Mutating a minibinder against the mercuric resistance operon regulatory protein

The target was the mercuric resistance operon regulatory protein from Gammaproteobacteria.

Target sequence: MHYTISEAGRRAGCPAVTIRYYERIGLLPQPARGTNGYRYYTGADVERLAFVVRARELGFGLSDIGELLALAAHHDQPCQAVDEKIAGQLAAVRERIEQLTALQARLERLQAACNGRHPIDQCGILAALSPEATTAGQ

Starting binder sequence: MSREELIPAFFEHLLRAYLRRAAELGGPNDEMNRAFADVLDAFFDFAKSGSEADYRRVMRLLDELGDEADVRAMARLVRNYYNQ

Predicted complex (target, then binder):
């Protein structure tokens, strides 16, 4: 089955301009051309493109994706290198979750301290956020 | 700014502009895909040559895409790189 760039893009979830970009930077091979001069993509090309799209969605950089593609091309290779790339990305996600969790806890404590039942000049949240107002709002 | 920094920065703006245009049109069409491909090709020609002719071509094609923040950002990147 052969696809145009637009058909390959729809199947892989990738804009046509992005496919062209990946080809220009060497992440993807140049596709075959038809008699009309247009690019043709095979099912294997679409699968490779879909892999790249999914890896980008998981936050991998293009250099890492190129390495993952090279590893996937050698079926007898050990999976340790792939595991290391995944572990690195998982660690980054966990760090971000921790940061957002801490932010949530701080906001919940501030909300609980004031509860919005006072005139704004008596609001403990605003006093805690204002260096000069902190001394006035003790 | 190096060529290696310019290329991804330019493409991120190009992609954002492309996606906005596709959303406005209810999906990409052949005319849109050709216009954005022409910009991308002109940009790579400019990044390779650094010539005034290639600079003018990419700037003209960016102007033809329309006036919006990502297009202005792409034009700024190209202009600053050309003039450094």

Every structure and binding outcome here was computed, and none was measured.

Round 1 put L14→P, A37→E, L40→R and F44→V into the binder, and its predicted hold on the target loosened. L14, on the binder's first helix, had rested against target V17. On the second helix, A37 had grazed target R20, L40 had lain against R20 and Y21, and F44 had covered Y21, R24 and I25. The variant could not be placed reliably, so its contacts were unknown, but a proline within a helix and a positive charge beside R20 were both plausible liabilities.

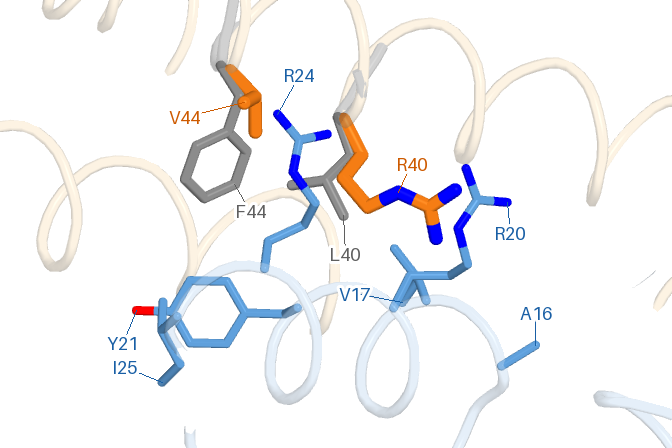
L40→R and F44→V overlaid on the earlier pose near target R20, Y21, R24 and I25, with old side chains gray, new ones orange and target residues blue. Only one of the repeated predictions is pictured each time, with dashes for its possible hydrogen bonds; a bond that most other predictions lack is treated as absent in the text.

Round 2 tried Y18→G and F44→A, and predicted binding was worse than for the current lead, still the starting design. Binder Y18 had packed against target P15 and V17, at the opposite end of the patch from F44. Removing both rings presumably gave up much buried surface, and no dependable pose emerged.

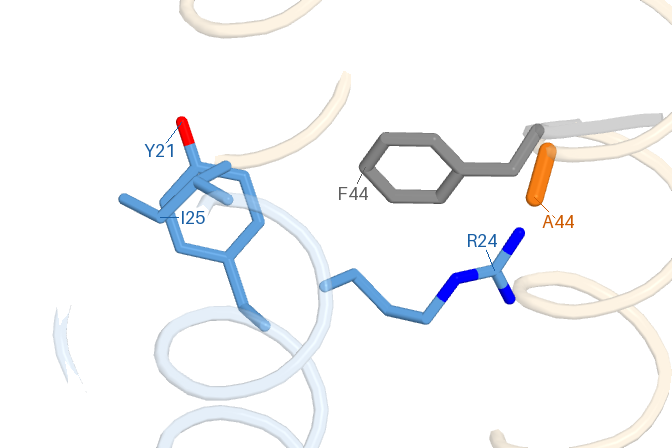
F44→A overlaid on the earlier pose beside target Y21, R24 and I25.

Round 3 combined F11→Y, L15→V, Y18→L and D41→E, a set computed to be detrimental. Binder F11 had contacted target V17, T18 and Y21, L15 had touched P15, and D41 had formed salt bridges with R20 and R24. The mutations were chemically mild, but each altered a side chain's reach or shape. With the pose uncertain, none could be singled out.

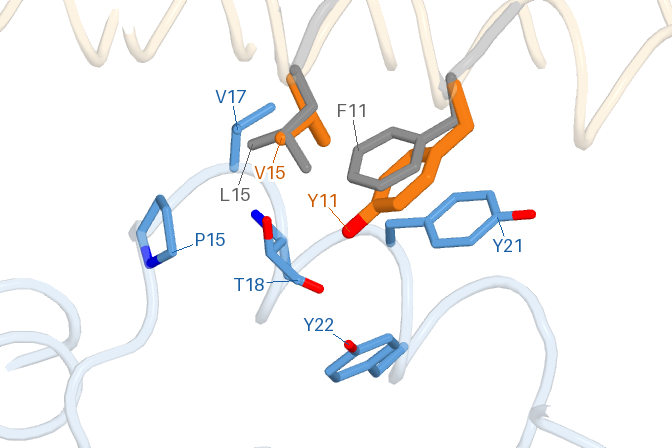
F11→Y and L15→V overlaid on the earlier pose near target P15, V17, T18 and Y21.

With L14→P and D41→S in round 4, the modelled grip weakened, and no convincing complex formed. Serine could not replace the charge that binder D41 had offered target R20 and R24. Proline, lacking a backbone amide hydrogen, may also have distorted the first helix where it met target V17.

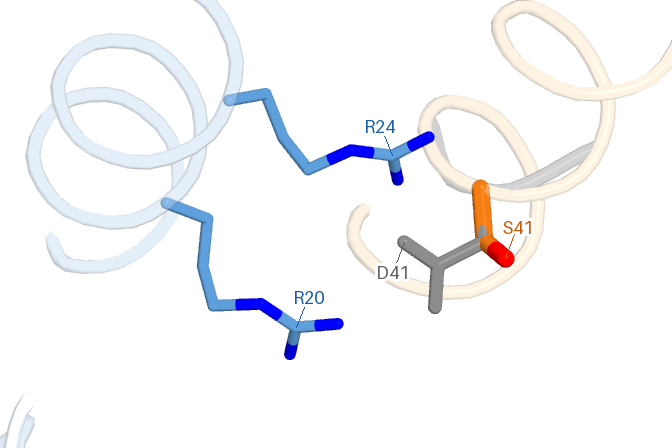
D41→S overlaid on the earlier pose beside target R20 and R24.

Round 5 brought F11→W, L15→F, Y18→F and F44→E, and the prediction was about level with the current lead, which stayed in place. The three first-helix positions facing target P15, V17, T18 and Y21 remained large and hydrophobic. A glutamate at 44 might have traded ring packing for attraction to target R24, but there was no trustworthy pose to show it, and the contacts did not explain the tie.

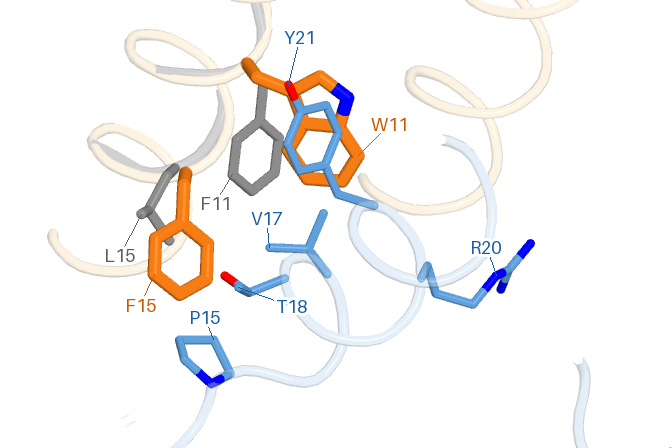
F11→W and L15→F overlaid on the earlier pose near target P15, V17, T18 and Y21.

The round 6 variant carried F11→I, F36→Y, D41→E and F44→W, and the computed verdict was unfavorable. Binder F11 lost the flat ring it had presented to target Y21, while F36, which only brushed V17, gained a hydroxyl. The two residues facing target R24 both grew. Poorer shape matching was possible, though the binder's placement was too uncertain to tell.

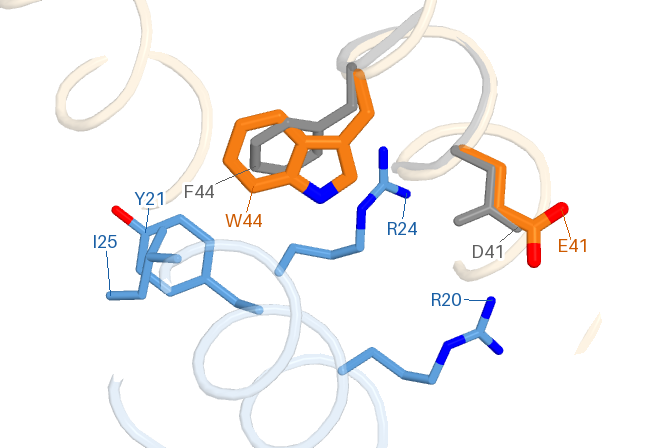
F44→W and D41→E overlaid on the earlier pose beside target R20, Y21, R24 and I25.

In round 7, L14→M, Y18→I, L40→E and D41→N slackened the predicted hold and left no reliable pose. The first two reshaped the binder's cover over target V17 and P15. The others in effect moved a negative charge from 41, where it had paired with two target arginines, to 40, where leucine had packed against R20 and Y21. Keeping an acid in the neighborhood was apparently not enough in this combination.

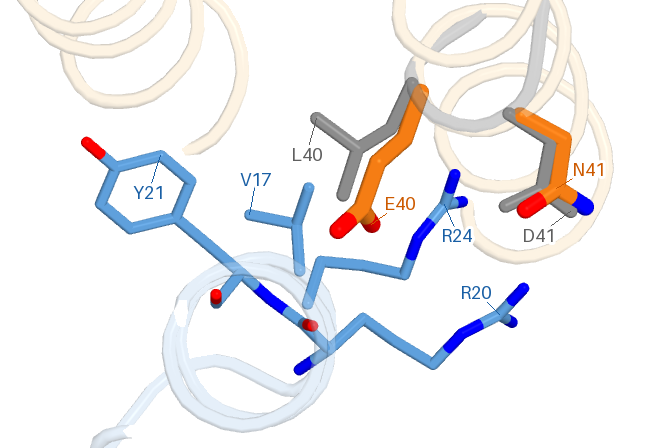
L40→E and D41→N overlaid on the earlier pose near target R20, Y21 and R24.

Round 8 introduced F11→A, L40→Y, D41→N and F44→M, and fell below the current lead in predicted binding. All three substituted hydrophobic residues had touched target Y21, and asparagine removed the charge facing R20 and R24. No clear pose was found, and a new ring at 40 presumably could not make up for the other losses.

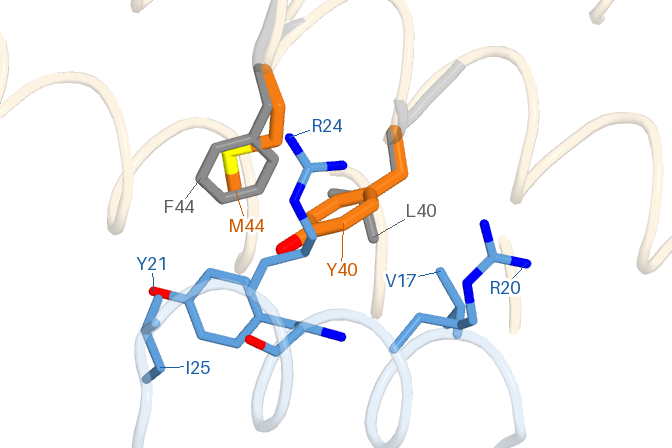
L40→Y and F44→M overlaid on the earlier pose near target R20, Y21, R24 and I25.

Round 9 paired A37→L with A73→E, and the computed effect was strongly beneficial. Where alanine on the binder's second helix had only skimmed target R20, leucine reached I5, V17 and R20, probably filling space between two hydrophobic side chains and the aliphatic stem of the arginine. Position 73, on the fourth helix, had no persistent target contact before or after, and binder L14 lost its contact with V17. Leucine was the likelier source of the gain, although it was not tested alone. Both mutations were carried forward in the new lead.

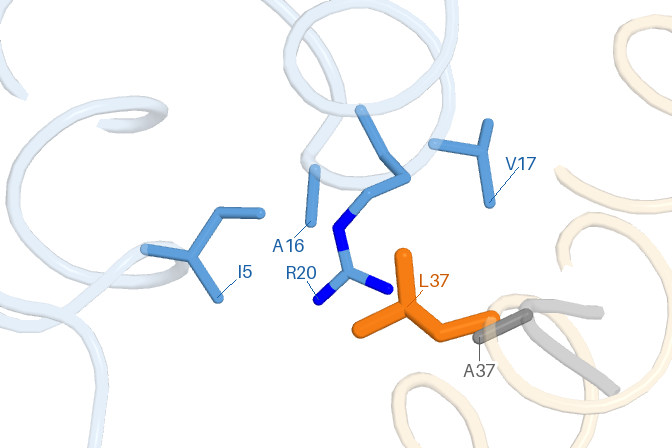
A37→L among target I5, A16, V17 and R20.

With L15→M, Y18→F, L19→V and F44→Y in round 10, the predicted hold loosened sharply. Binder L15 and Y18 had packed against target P15, with L19 at its fringe, so three mutations converged on one loop residue. The fourth added a hydroxyl to the ring lying against target Y21, R24 and I25. There was no dependable pose to explain why such conservative changes cost so much.

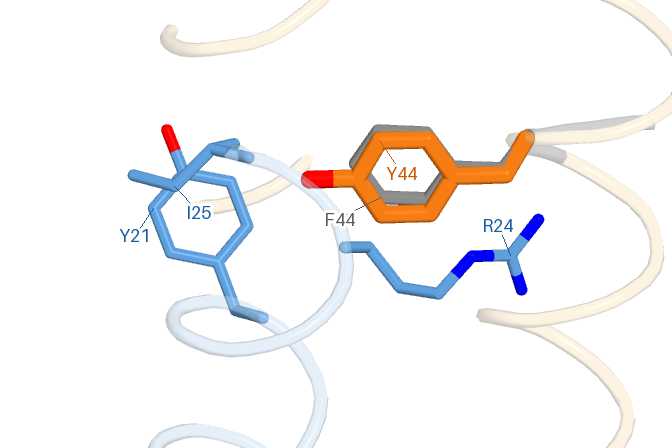
F44→Y overlaid on the earlier pose beside target Y21, R24 and I25.

Round 11 tested P8→D, F11→V, F36→M and D45→F, and was predicted to bind far worse than the current lead. Binder P8 and F36 had made only glancing contacts, with target Y21 and V17 respectively. The likelier costs lay in shrinking F11 and in removing D45, which in the lead formed a salt bridge with target R24. The variant's own contacts could not be established.

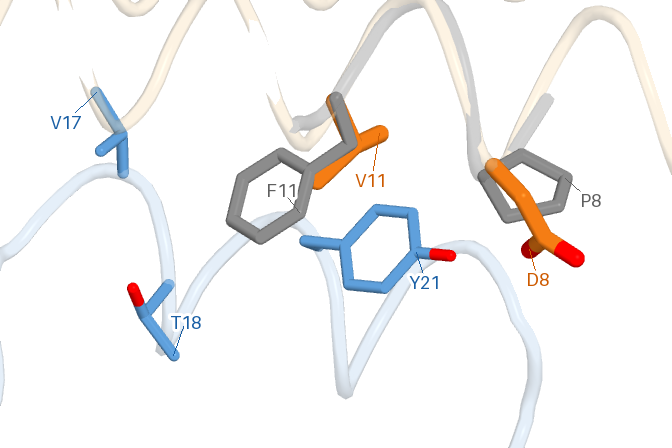
F11→V and P8→D overlaid on the earlier pose near target V17, T18 and Y21.

Round 12 made I7→P, F11→H, N33→E and E68→D, which the calculation judged highly detrimental. Binder I7 and F11 had both packed on target Y21, N33 had hydrogen-bonded to S6, and the loop residue E68 had no lasting contact. Proline and a smaller, more polar ring may have undermined the packing around Y21. Without a credible pose, the part played by glutamate at 33 was unknown.

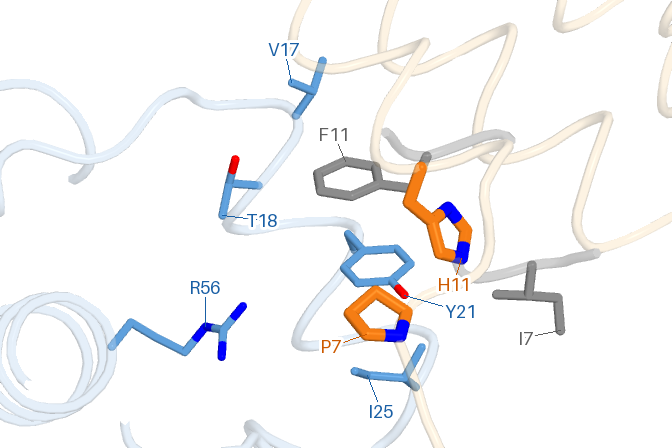
F11→H and I7→P overlaid on the earlier pose near target V17, T18, Y21 and I25.

With P8→E, F11→L, L15→M and L40→A in round 13, the modelled grip became much weaker. Binder F11 and L40 had approached target Y21 from different helices, and both were made smaller, while the other mutations altered the contact with P15 and the rim near Y21. Thinner packing around the tyrosine was a reasonable guess, but the pose was unreliable.

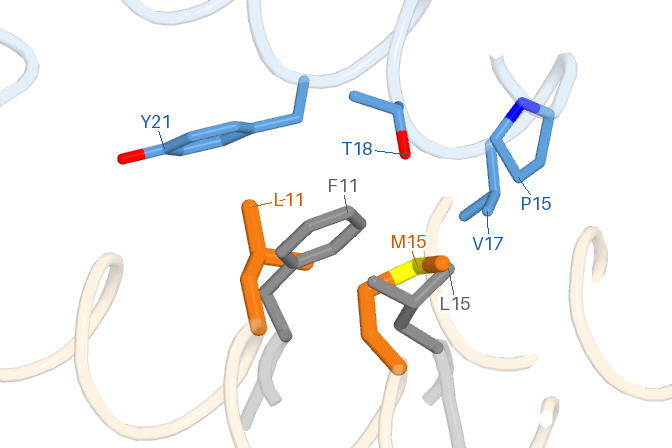
L15→M and F11→L near target P15, V17, T18 and Y21.

Round 14 changed Y18→I and F44→L, and predicted binding dropped far below the current lead, with no settled pose. Both replacements were hydrophobic, yet neither offered a broad, flat face to target P15 and V17 or to Y21, R24 and I25. At one or both of these sites, shape seemed to matter beyond simple hydrophobicity.

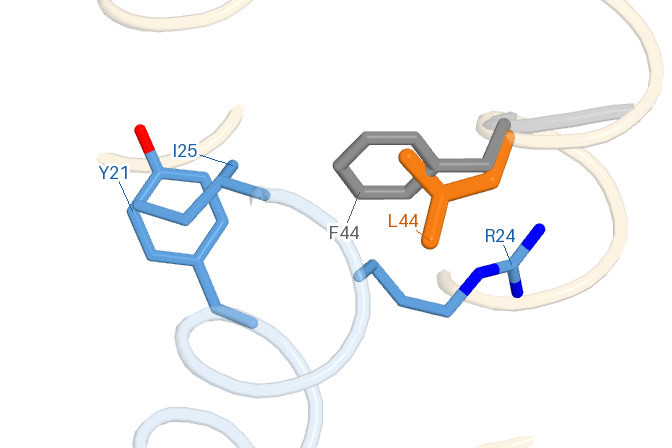
F44→L overlaid on the earlier pose beside target Y21, R24 and I25.

For F11→M and Y18→K in round 15, the computed verdict was heavily unfavorable. Two rings on the binder's first helix, which had shared target V17, became flexible chains, and lysine brought a charge to the nonpolar surface of P15 and V17. Either change could have weakened the packing, and no firm pose was available to separate them.

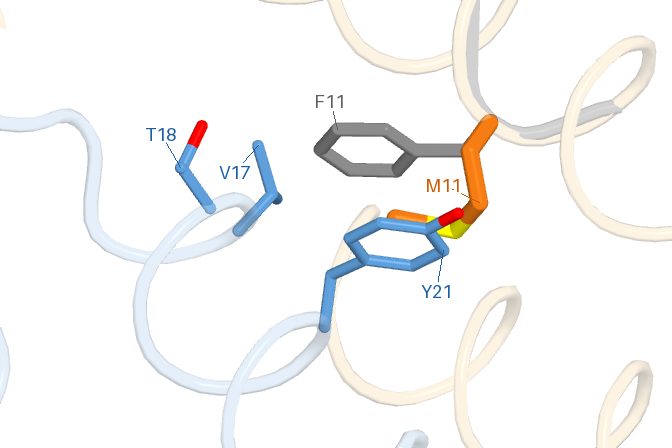
F11→M overlaid on the earlier pose beside target V17, T18 and Y21.

In round 16, F11→L, L15→F, Y18→F and D45→N greatly loosened the predicted hold. The two new phenylalanines, at positions facing target P15, had also appeared in the tie of round 5, though on a different lead. That cast some suspicion on the loss of the ring at 11 and of the charge paired with target R24, but the binder could not be positioned well enough to check.

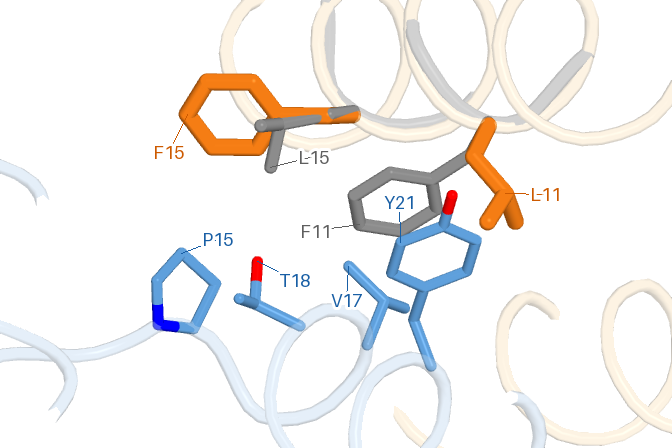
L15→F and F11→L overlaid on the earlier pose near target P15, V17, T18 and Y21.

Round 17 combined M1→Q, F11→Y, P28→E and N33→E, and predicted binding was far better than for the current lead. Binder Y11 still packed against target T18 and Y21, no longer against V17, and added a hydrogen bond to T18, as suits a hydroxyl-bearing ring beside a threonine. E33 kept the hydrogen bond to target S6, and its longer side chain also packed against S6 and A16. In the binder's loops, Q1 made no steady contact and E28 just grazed target P15. Elsewhere, binder L14 regained V17, L37 added A16, and L15 lost P15.

All four mutations were carried forward. Y11 and E33 offered the clearest explanation, but neither was isolated, and each had appeared in a losing combination, in rounds 3 and 12 respectively. Any benefit from them could therefore be outweighed by other mutations or depend on the surrounding residues.

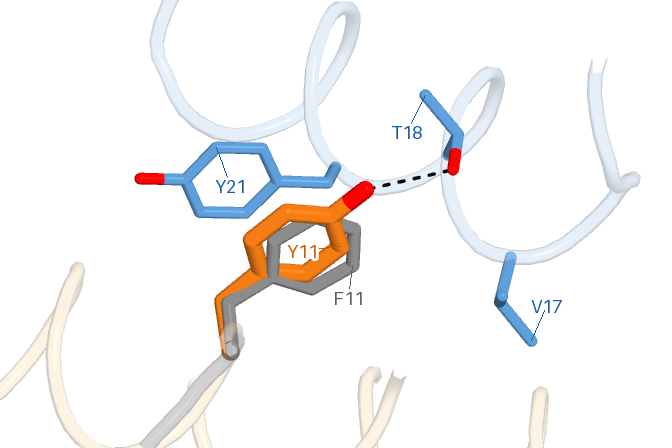
F11→Y beside target V17, T18 and Y21.

Round 18 applied I7→T, L14→E, E33→Y and L40→F, and the computed effect was severely detrimental. Binder I7 and L14, which had packed against target Y21 and V17, became polar or charged. A bulky tyrosine replaced the glutamate fitted against S6 and A16, and phenylalanine may have crowded R20 and Y21. The lack of a believable pose left these as inferences.

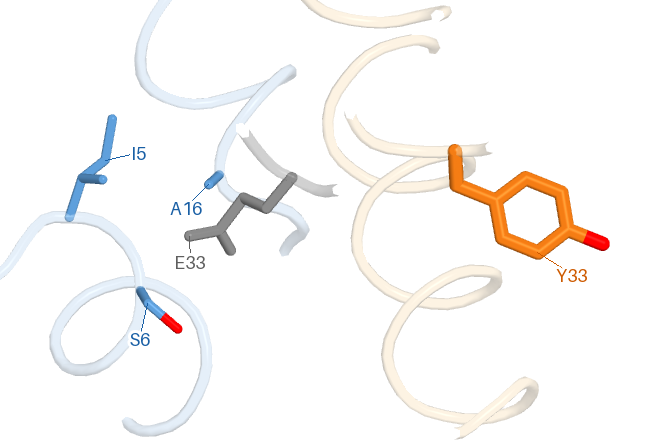
E33→Y overlaid on the earlier pose beside target I5, S6 and A16.

With F36→P and D45→G in round 19, the predicted hold was much looser and the pose uncertain. Binder F36 had hardly touched target V17, so proline there probably mattered more for the backbone than for any lost contact. Glycine removed the salt bridge to target R24, and both residues tend to destabilize a helix, here the one carrying most of the binder's contacts.

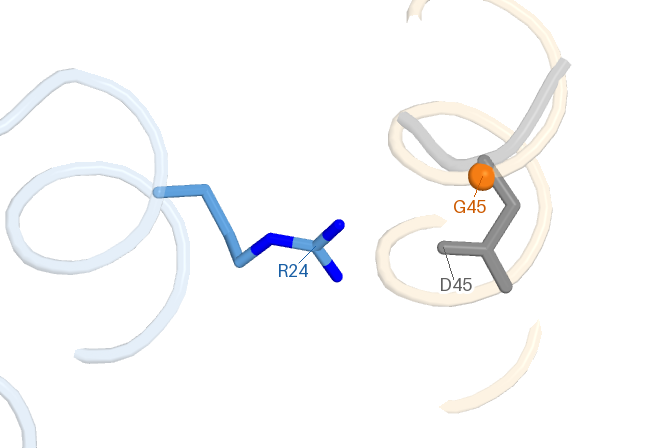
D45→G overlaid on the earlier pose beside target R24.

The best design overall was the round 17 variant, carrying M1→Q, F11→Y, P28→E, N33→E, A37→L and A73→E. It was predicted to bind far better than the starting design, and its interface was modelled with confidence.

Final binder sequence: QSREELIPAFYEHLLRAYLRRAAELGGENDEMERAFLDVLDAFFDFAKSGSEADYRRVMRLLDELGDEADVREMARLVRNYYNQ

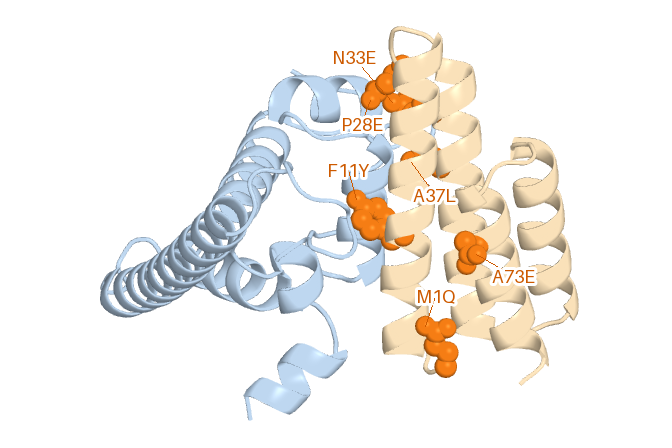
The whole final complex, with the target pale blue, the binder pale orange and side chains that differ from the start shown as orange spheres.

Taken together, the predictions favored two intact binder helices laid across a mostly helical target patch centered on V17, R20 and Y21. On the first helix, they favored hydrophobic I7 against target Y21 and L14 against V17, an aromatic residue at 18 over P15 and V17, and tyrosine at 11, packing on Y21 while hydrogen-bonding to T18. On the second, they favored leucine at 37 to fill the space among target I5, A16, V17 and R20, leucine at 40 against R20 and Y21, and phenylalanine at 44 over Y21, R24 and I25. Acidic residues flanked this packing, with E33 hydrogen-bonded to target S6, D41 paired with R20 and R24, and D45 with R24.

The predictions generally disfavored proline or glycine introduced into these helices, smaller or aliphatic replacements for the rings at 11, 18 and 44, charges at the packing positions 14 and 40, and changes to either aspartate. Because every round changed several residues, these preferences rest on combinations, and the tie that included F44→E leaves the need for that ring less than certain.